Student: The target is a U-box domain-containing protein from bdelloid rotifers, possibly just one domain of it, and the binder is a nanobody.

Target sequence: MLAAFSGENLPTSITTRIPDALLCPITSDLFEDPVLAEDGHTYERQAIVQWIRQNGTSPITREPLHEKNLRTNYTIRKLVEELHLNNSLVS

Starting nanobody: QVQLQESGGGLVQPGGSLRLSCAASGSIASYNLLGWYRQPPGKQREWVATILNRLTTSYADSVKGRFAISRDNAKNTVYLQMNDLKPEDTAVYYCNALKNLKESWGQGTQVTVSS

In silico complex, binder last:
Amino acid sequence: MLAAFSGENLPTSITTRIPDALLCPITSDLFEDPVLAEDGHTYERQAIVQWIRQNGTSPITREPLHEKNLRTNYTIRKLVEELHLNNSLVS
Amino acid sequence: QVQLQESGGGLVQPGGSLRLSCAASGSIASYNLLGWYRQPPGKQREWVATILNRLTTSYADSVKGRFAISRDNAKNTVYLQMNDLKPEDTAVYYCNALKNLKESWGQGTQVTVSS
């Protein structure tokens, strides 16, 4: 006998998944020090600095990137801080 | 590092379509940066398309609206659907995966667009 599935079932247990936008493209880890590069993408500072020193170009577009033009992405940093606060309040 | 192998290249008329595949030797689920690049005859390798994370795609201006990158993690495969092909799309196409500052490149597949 097959049980019919109704559309009203809610997940009974949700493992909180980190949004992909909060993960560094290079490291695949949650941002700690997110920086916006000239290519319009955000990276972990230490990862993109090391990449630029080795390659001199974007890991995505291969256009030139310069370490001096990296700027803190305050929006992403705030979102990561909010994620940590929410996790701490829940625990 | 994963090993990458492209396939699906060939000779096609202008305006035609091809779908390139890039098969990986291992799981690509943990890779946030997968892409397609091409090297036209006598020119440097150039970026074509990237799929960043699972959802975000970006494209070189020369291919926007004509090419679509996708990934199928269950098949460990990255795709490049190429439509409305033009002679200037003639190149060896390479797939690329980057994780932890290490790149993997395939050996390439030739696409030739000629009447």
């Amino acid at each position: 006998m097959l049980a019919a599935f109704s559309g009203e079932n809610l997940p009974t247990s949700i493992t909180t998944r980190i949004p992909d936008a909060l993960l560094c493209p290079i490291t695949s880890d949650l941002f700690e020090d997110p920086v916006l590069a000239e290519d319009g993408h955000t990276y972990e500072r230490q990862a993109i600095v090391q990449w630029i020193r080795q390659n001199g170009t974007s890991p995505i577009t291969r256009e030139p990137l310069h370490e001096k033009n990296l700027r803190t992405n305050y929006t992403i940093r705030k979102l990561v801080e909010e994620l940590h606060l929410n996790n701490s309040l829940v625990s | 590092q994963v090993q990458l192998q492209e396939s699906g290249g060939g000779l096609v008329q202008p305006g035609g379509s091809l779908r390139l595949s890039c098969a990986a030797s291992g799981s690509i689920a943990s890779y946030n940066l997968l892409g397609w690049y091409r090297q036209p005859p006598g020119k440097q390798r150039e970026w074509v398309a990237t799929i960043l994370n699972r959802l975000t795609t970006s494209y070189a201006d020369s291919v926007k609206g004509r090419f679509a990158i996708s990934r199928d993690n269950a098949k460990n495969t990255v795709y490049l659907q190429m439509n409305d092909l033009k002679p200037e799309d003639t190149a060896v196409y390479y797939c690329n995966a980057l994780k932890n500052l290490k790149e993997s490149w395939g050996q390439g597949t030739q696409v030739t667009v000629s009447s």

Where does the nanobody sit?

Tutor: It covers the target's loop residues P25, I26, S28 and P59 to R62, along with helical D20, A47, Q50 and W51. Numbering is sequential along each chain, with no antibody scheme. All structures here are models, and the binding effects estimated from them have not been tested experimentally.

Student: The binder's L98, in CDR3, rests against target I26 and W51. What does L98M do?

Tutor: It is predicted to strengthen binding, so it becomes the best design so far. M98 keeps both partners, and binder S58 now touches target I60. Flexible methionine may fit this hydrophobic surface more comfortably.

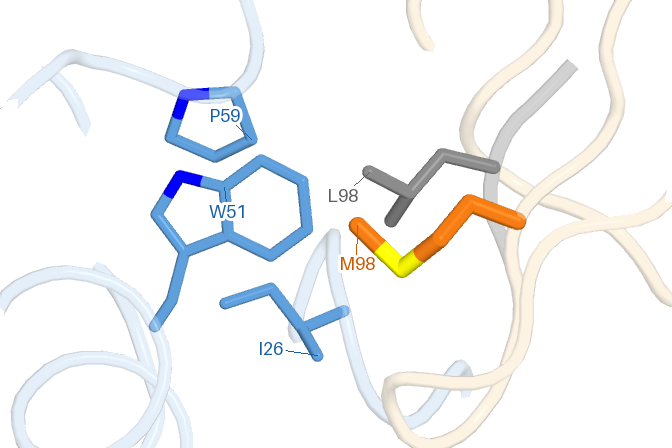
L98M near target I26, W51 and P59, with the old side chain gray, the new one orange and target residues blue. Here and below, any dashes link polar atoms that lie close in one sampled model; the description keeps to bonds found in a majority of the models.

Student: What about adding S30N, T50S, L52P and R54W? S30 makes a backbone hydrogen bond with target S28, T50 bonds to and touches I60, L52 covers P25 and I60, and R54 lies near the like-charged target R17.

Tutor: Together they are predicted to diminish binding. N30 keeps its bond and W54 engages target D20, but S50 only grazes I60 and P52 has no lasting contact. Lost hydrophobic cover may outweigh the gain.

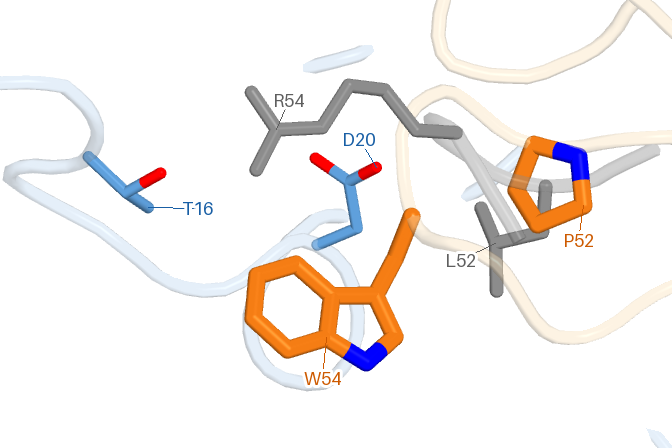
R54W and L52P with target T16 and D20, the old binder overlaid on the new pose.

Student: Suppose T50S comes with L52M, N100H and L101S. Binder N100 bonds backbone to backbone with target I26, and L101 lies against I26, Q50 and W51.

Tutor: This variant is predicted to weaken binding. M52 keeps leucine's partners, H100 bonds to target T27, and S101 takes over the I26 backbone bond. Both serines give up nonpolar contact, a possible cause.

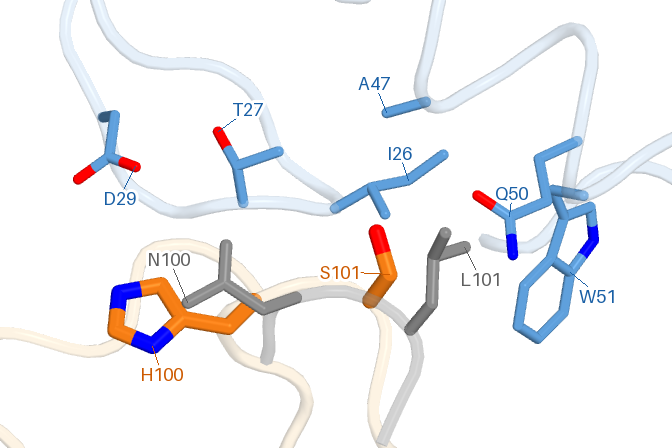
L101S and N100H beside target I26, T27, Q50 and W51.

Student: And L33I, L52Y, K99E and L101A? Binder L33 touches target P25 and P59, while K99 only brushes I26, T27 and S28.

Tutor: The set is predicted to diminish binding. The pose moves and Y52 hydrogen-bonds to target H41, but I33 loses P59, A101 keeps only W51, and E99 makes no stable contact. No single substitution can be blamed.

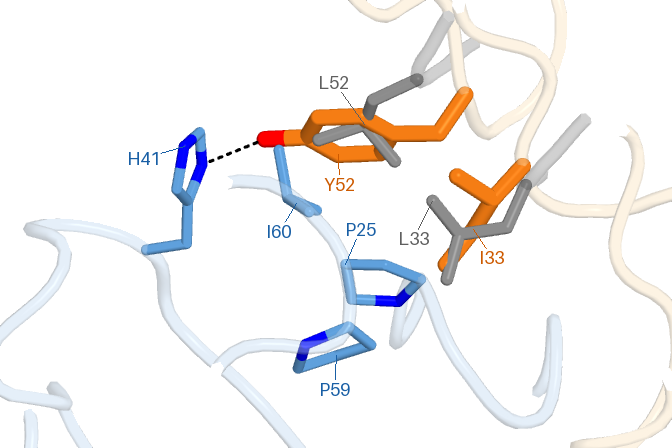
L52Y and L33I with target P25, H41, P59 and I60.

Student: Binder N53, in CDR2, leans on target D20. How does N53V fare alone?

Tutor: It is predicted to weaken binding sharply. V53 leaves D20 and just skims target S28, while binder S58 loses target I60 and T61. Valine seems to find no useful partner in this pose.

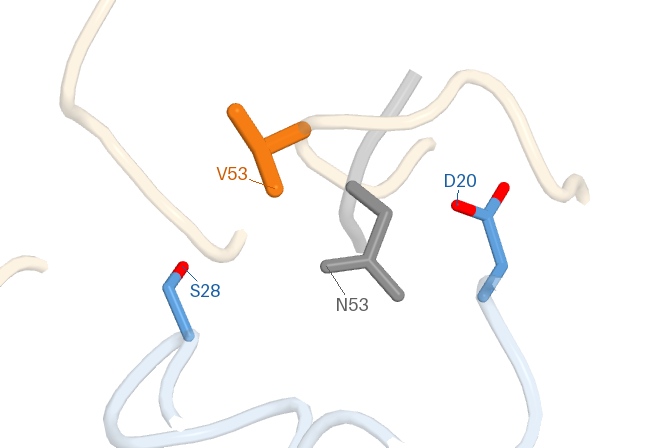
N53V near target D20 and S28.

Student: What of S30K, Y31V, N32M and L101G? Binder Y31 grazes target S28, and N32 hydrogen-bonds to C24 and S28 and touches P25.

Tutor: Binding is predicted to stay about level, so these are not kept. K30 retains its backbone bond, V31 still grazes S28, M32 spreads over target L23, C24, P25 and S28, and G101 bonds to the I26 backbone. The new contacts may offset the missing leucine.

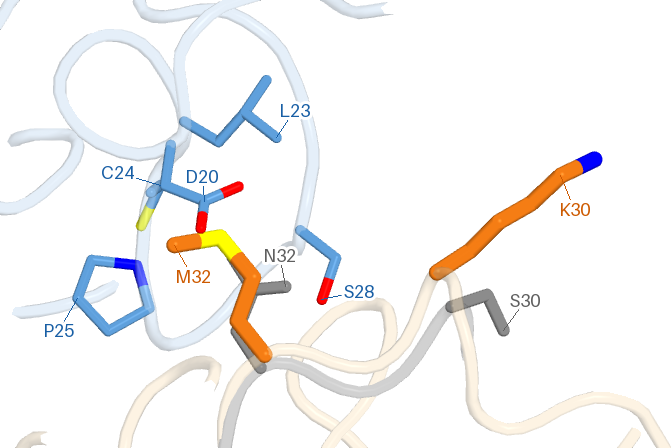
N32M and S30K with target L23, C24, P25 and S28.

Student: How about N32F with T50R, replacing residues that bond to the backbones of target C24 and I60?

Tutor: That pair is predicted to diminish binding greatly. No reliable pose emerges, so new contacts cannot be read. Either bulky side chain might crowd a close-fitting spot.

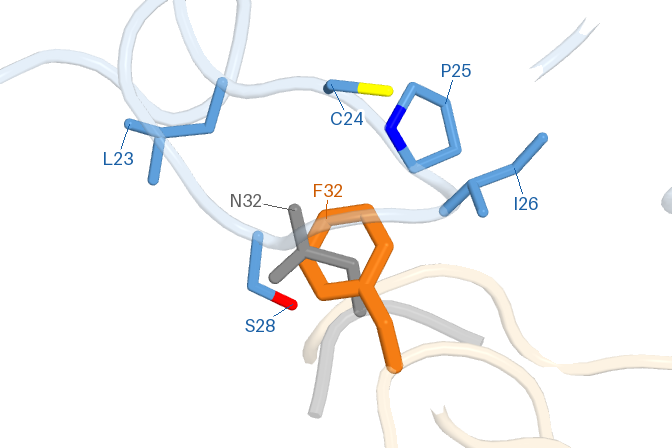
N32F beside target L23, C24, P25, I26 and S28.

Student: Binder N100 holds target I26 through its backbone. What happens with N100G?

Tutor: Glycine is predicted to weaken binding. The backbone bond survives, so the contacts do not explain it. Perhaps asparagine helps CDR3 hold its shape.

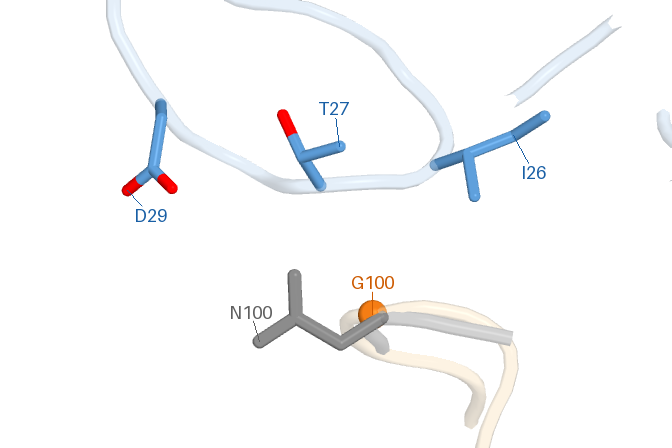
N100G near target I26, T27 and D29.

Student: And L101Y, where leucine meets target I26, Q50 and W51?

Tutor: It is predicted to diminish binding. Y101 touches I26, T27, A47 and Q50 but loses W51, and binder N32 and L33 come off target P25. The hydroxyl-tipped ring may settle in a way that disturbs packing elsewhere.

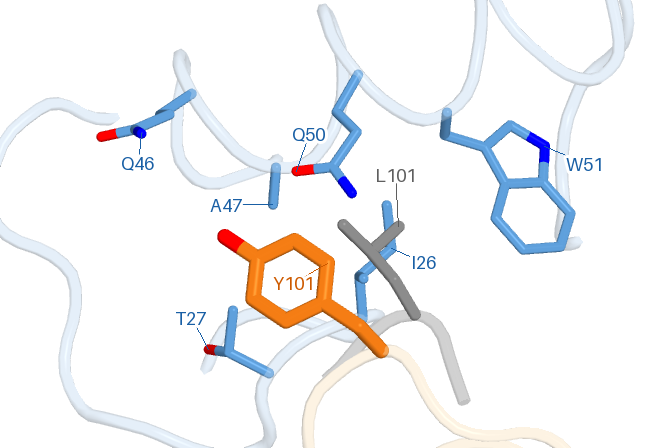
L101Y among target I26, T27, A47, Q50 and W51.

Student: S30I and K99G change the residue bonded to target S28 and the lysine brushing I26 to S28. What follows?

Tutor: They are predicted to weaken binding considerably. I30 loses the bond, G99 scarcely reaches I26, and binder L33 leaves target P25 and P59. Glycine might loosen CDR3, though S30I could contribute too.

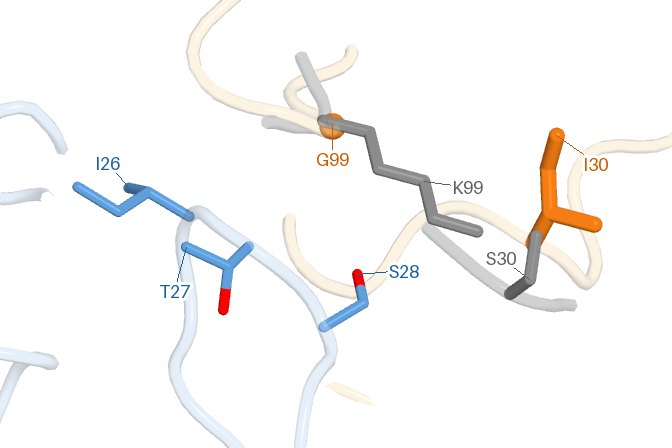
K99G and S30I with target I26, T27 and S28.

Student: What if K99G is paired with M98L, undoing the methionine on target I26 and W51?

Tutor: This is also predicted to diminish binding greatly. L98 keeps only W51, and G99 has no steady partner. Reversing a helpful substitution probably costs something, but two steep losses sharing K99G suggest that lysine supports the loop despite its faint contacts.

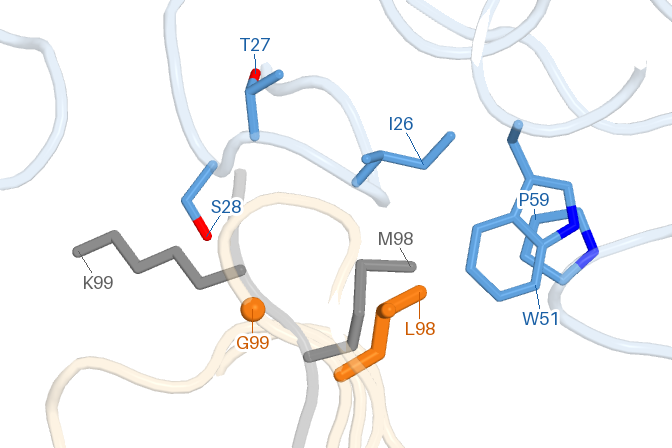
M98L and K99G with target I26, T27, S28, W51 and P59.

Student: Binder L33, in CDR1, sits against target P25 and P59. What about L33W?

Tutor: Tryptophan is predicted to weaken binding severely, and the model finds no dependable pose. The space by those prolines is probably too small for its double ring.

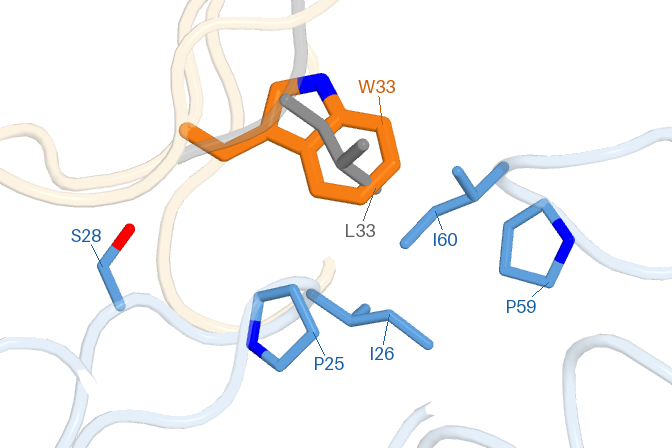
L33W beside target P25, I26, P59 and I60.

Student: Consider L52T and N100Y, at the contact with target P25 and I60 and the backbone bond to I26.

Tutor: The pair is predicted to diminish binding. The nanobody shifts, T52 loses its hold, and Y100 only brushes I26 and T27. Threonine may be too short and polar here, though the lost backbone bond could matter as much.

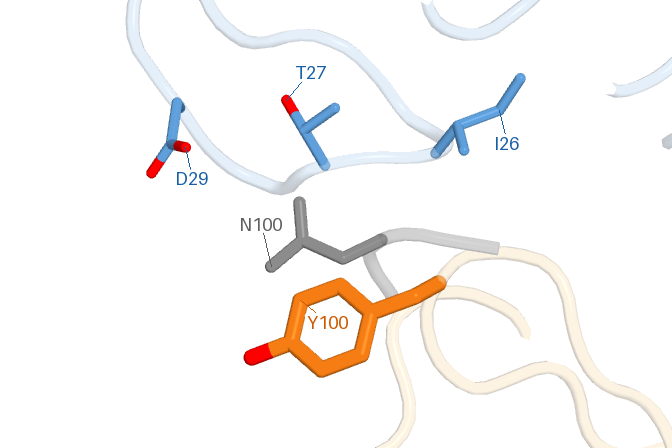
N100Y near target I26, T27 and D29.

Student: How do N53F and L101I do? The old residues touch target D20 and the patch of I26, Q50 and W51, respectively.

Tutor: They are predicted to leave binding essentially unchanged, and are dropped. F53 reaches target D20, L23 and P25, while I101 touches A47 and W51 and bonds to the I26 backbone. Binder N32 and L33 lose contacts, so gains and losses may cancel.

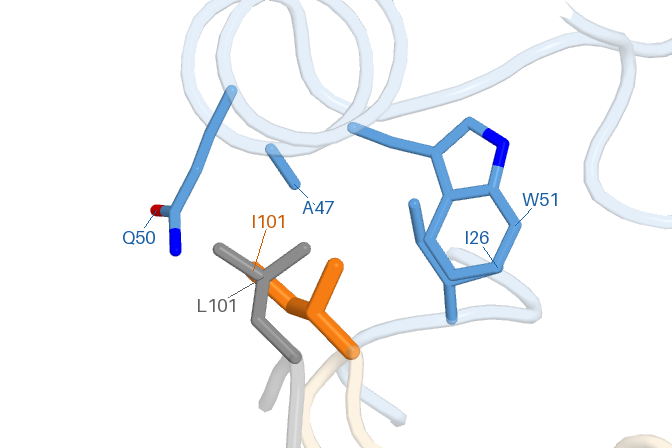
L101I with target I26, A47, Q50 and W51.

Student: And S58D with L101F? Binder S58 touches target I60 and T61, and L101 still has its usual patch.

Tutor: These are predicted to boost binding, and both join M98 in the best design so far. The pose shifts, D58 hydrogen-bonds to target H41, and F101 covers I26, A47, Q50 and W51. Binder N32 now bonds to the backbones of target P25 and I26. Aspartate suits a histidine partner, and phenylalanine keeps the W51 contact that tyrosine loses, but their contributions cannot be separated.

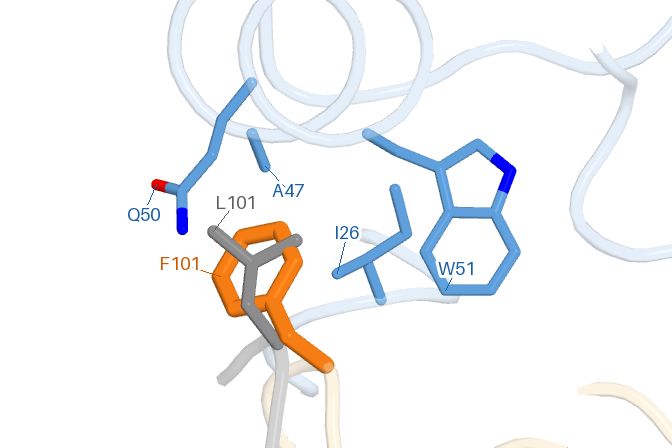
L101F against target I26, A47, Q50 and W51.

Student: From there, what do F101M and E103W do? F101 covers that patch, and binder E103 forms a salt bridge with target R62.

Tutor: They are predicted to weaken binding drastically, with no trustworthy pose. Tryptophan cannot make the salt bridge and methionine lacks the flat ring, so either could be responsible.

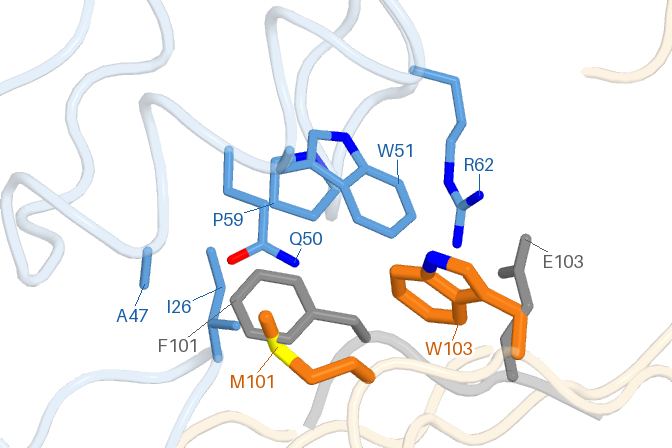
F101M and E103W overlaid on the earlier design's pose, with target I26, Q50, W51 and R62.

Student: What about I28L, L52I, N53V and L55T? Binder I28 has no steady contact, L52 touches target P25, H41 and I60, N53 touches D20 and bonds to the L23 backbone, and L55 makes a backbone bond with D20.

Tutor: This variant is predicted to strengthen binding, and all four are kept. L28 stays out of contact, I52 holds P25 and I60, V53 packs against D20 and L23, and T55 adds a side-chain hydrogen bond to D20, a plausible source of the gain. N53V alone is strongly unfavorable in the earlier pose, so its new surroundings may suit it, or its companions may compensate.

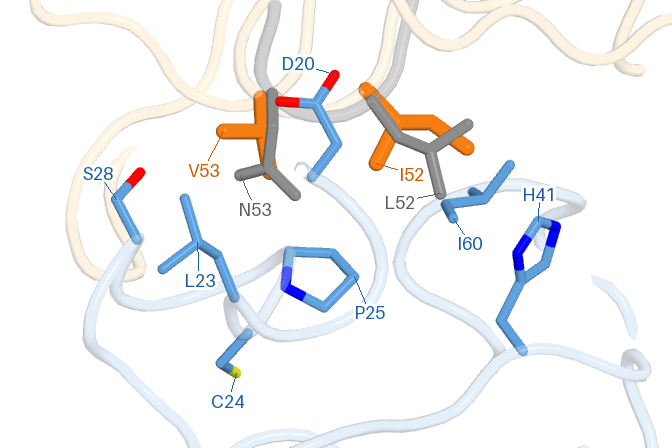
N53V and L52I with target D20, L23, P25, H41 and I60.

Student: Which design is best overall?

Tutor: That one, carrying I28L, L52I, N53V, L55T, S58D, L98M and L101F. Its interface is modelled with confidence, and it is predicted to bind much more strongly than the starting nanobody.

Final sequence: QVQLQESGGGLVQPGGSLRLSCAASGSLASYNLLGWYRQPPGKQREWVATIIVRTTTDYADSVKGRFAISRDNAKNTVYLQMNDLKPEDTAVYYCNAMKNFKESWGQGTQVTVSS

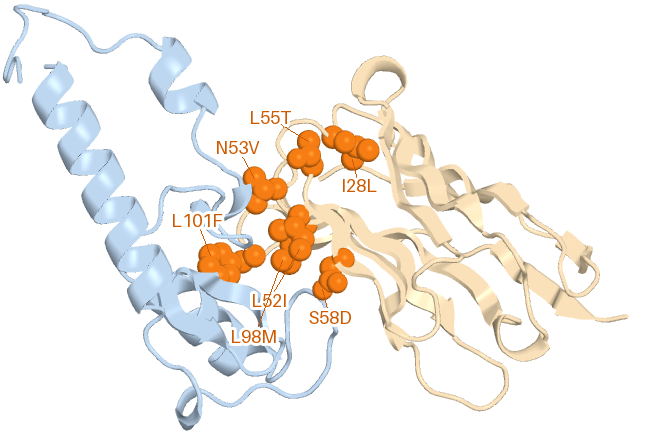
The final complex, with the target pale blue, the binder pale orange and side chains that differ from the start as orange spheres.

Student: What does this target want from a binder?

Tutor: The predictions favor hydrophobic cover in two places. Binder M98 and F101 lie on the patch around target W51, while L33, W47, T50 and I52 gather around target I60, reaching P25, P59 and T61 between them. Leucine or isoleucine suits position 52.

Around these, they favor matched polar partners: binder N32 for the target backbone at P25 and I26, R54, T55 and T56 for target D20, D58 for target H41, and Y37, N96 and E103 for target R62. They also favor keeping binder K99 and N100, perhaps for loop shape.

They disfavor tryptophan at binder position 33, glycine at 100 and tyrosine at 101. From combined substitutions, and so less certainly, they disfavor glycine at 99, proline or threonine at 52, N32F with T50R, and F101M with E103W. Valine at 53 appears to depend on its context.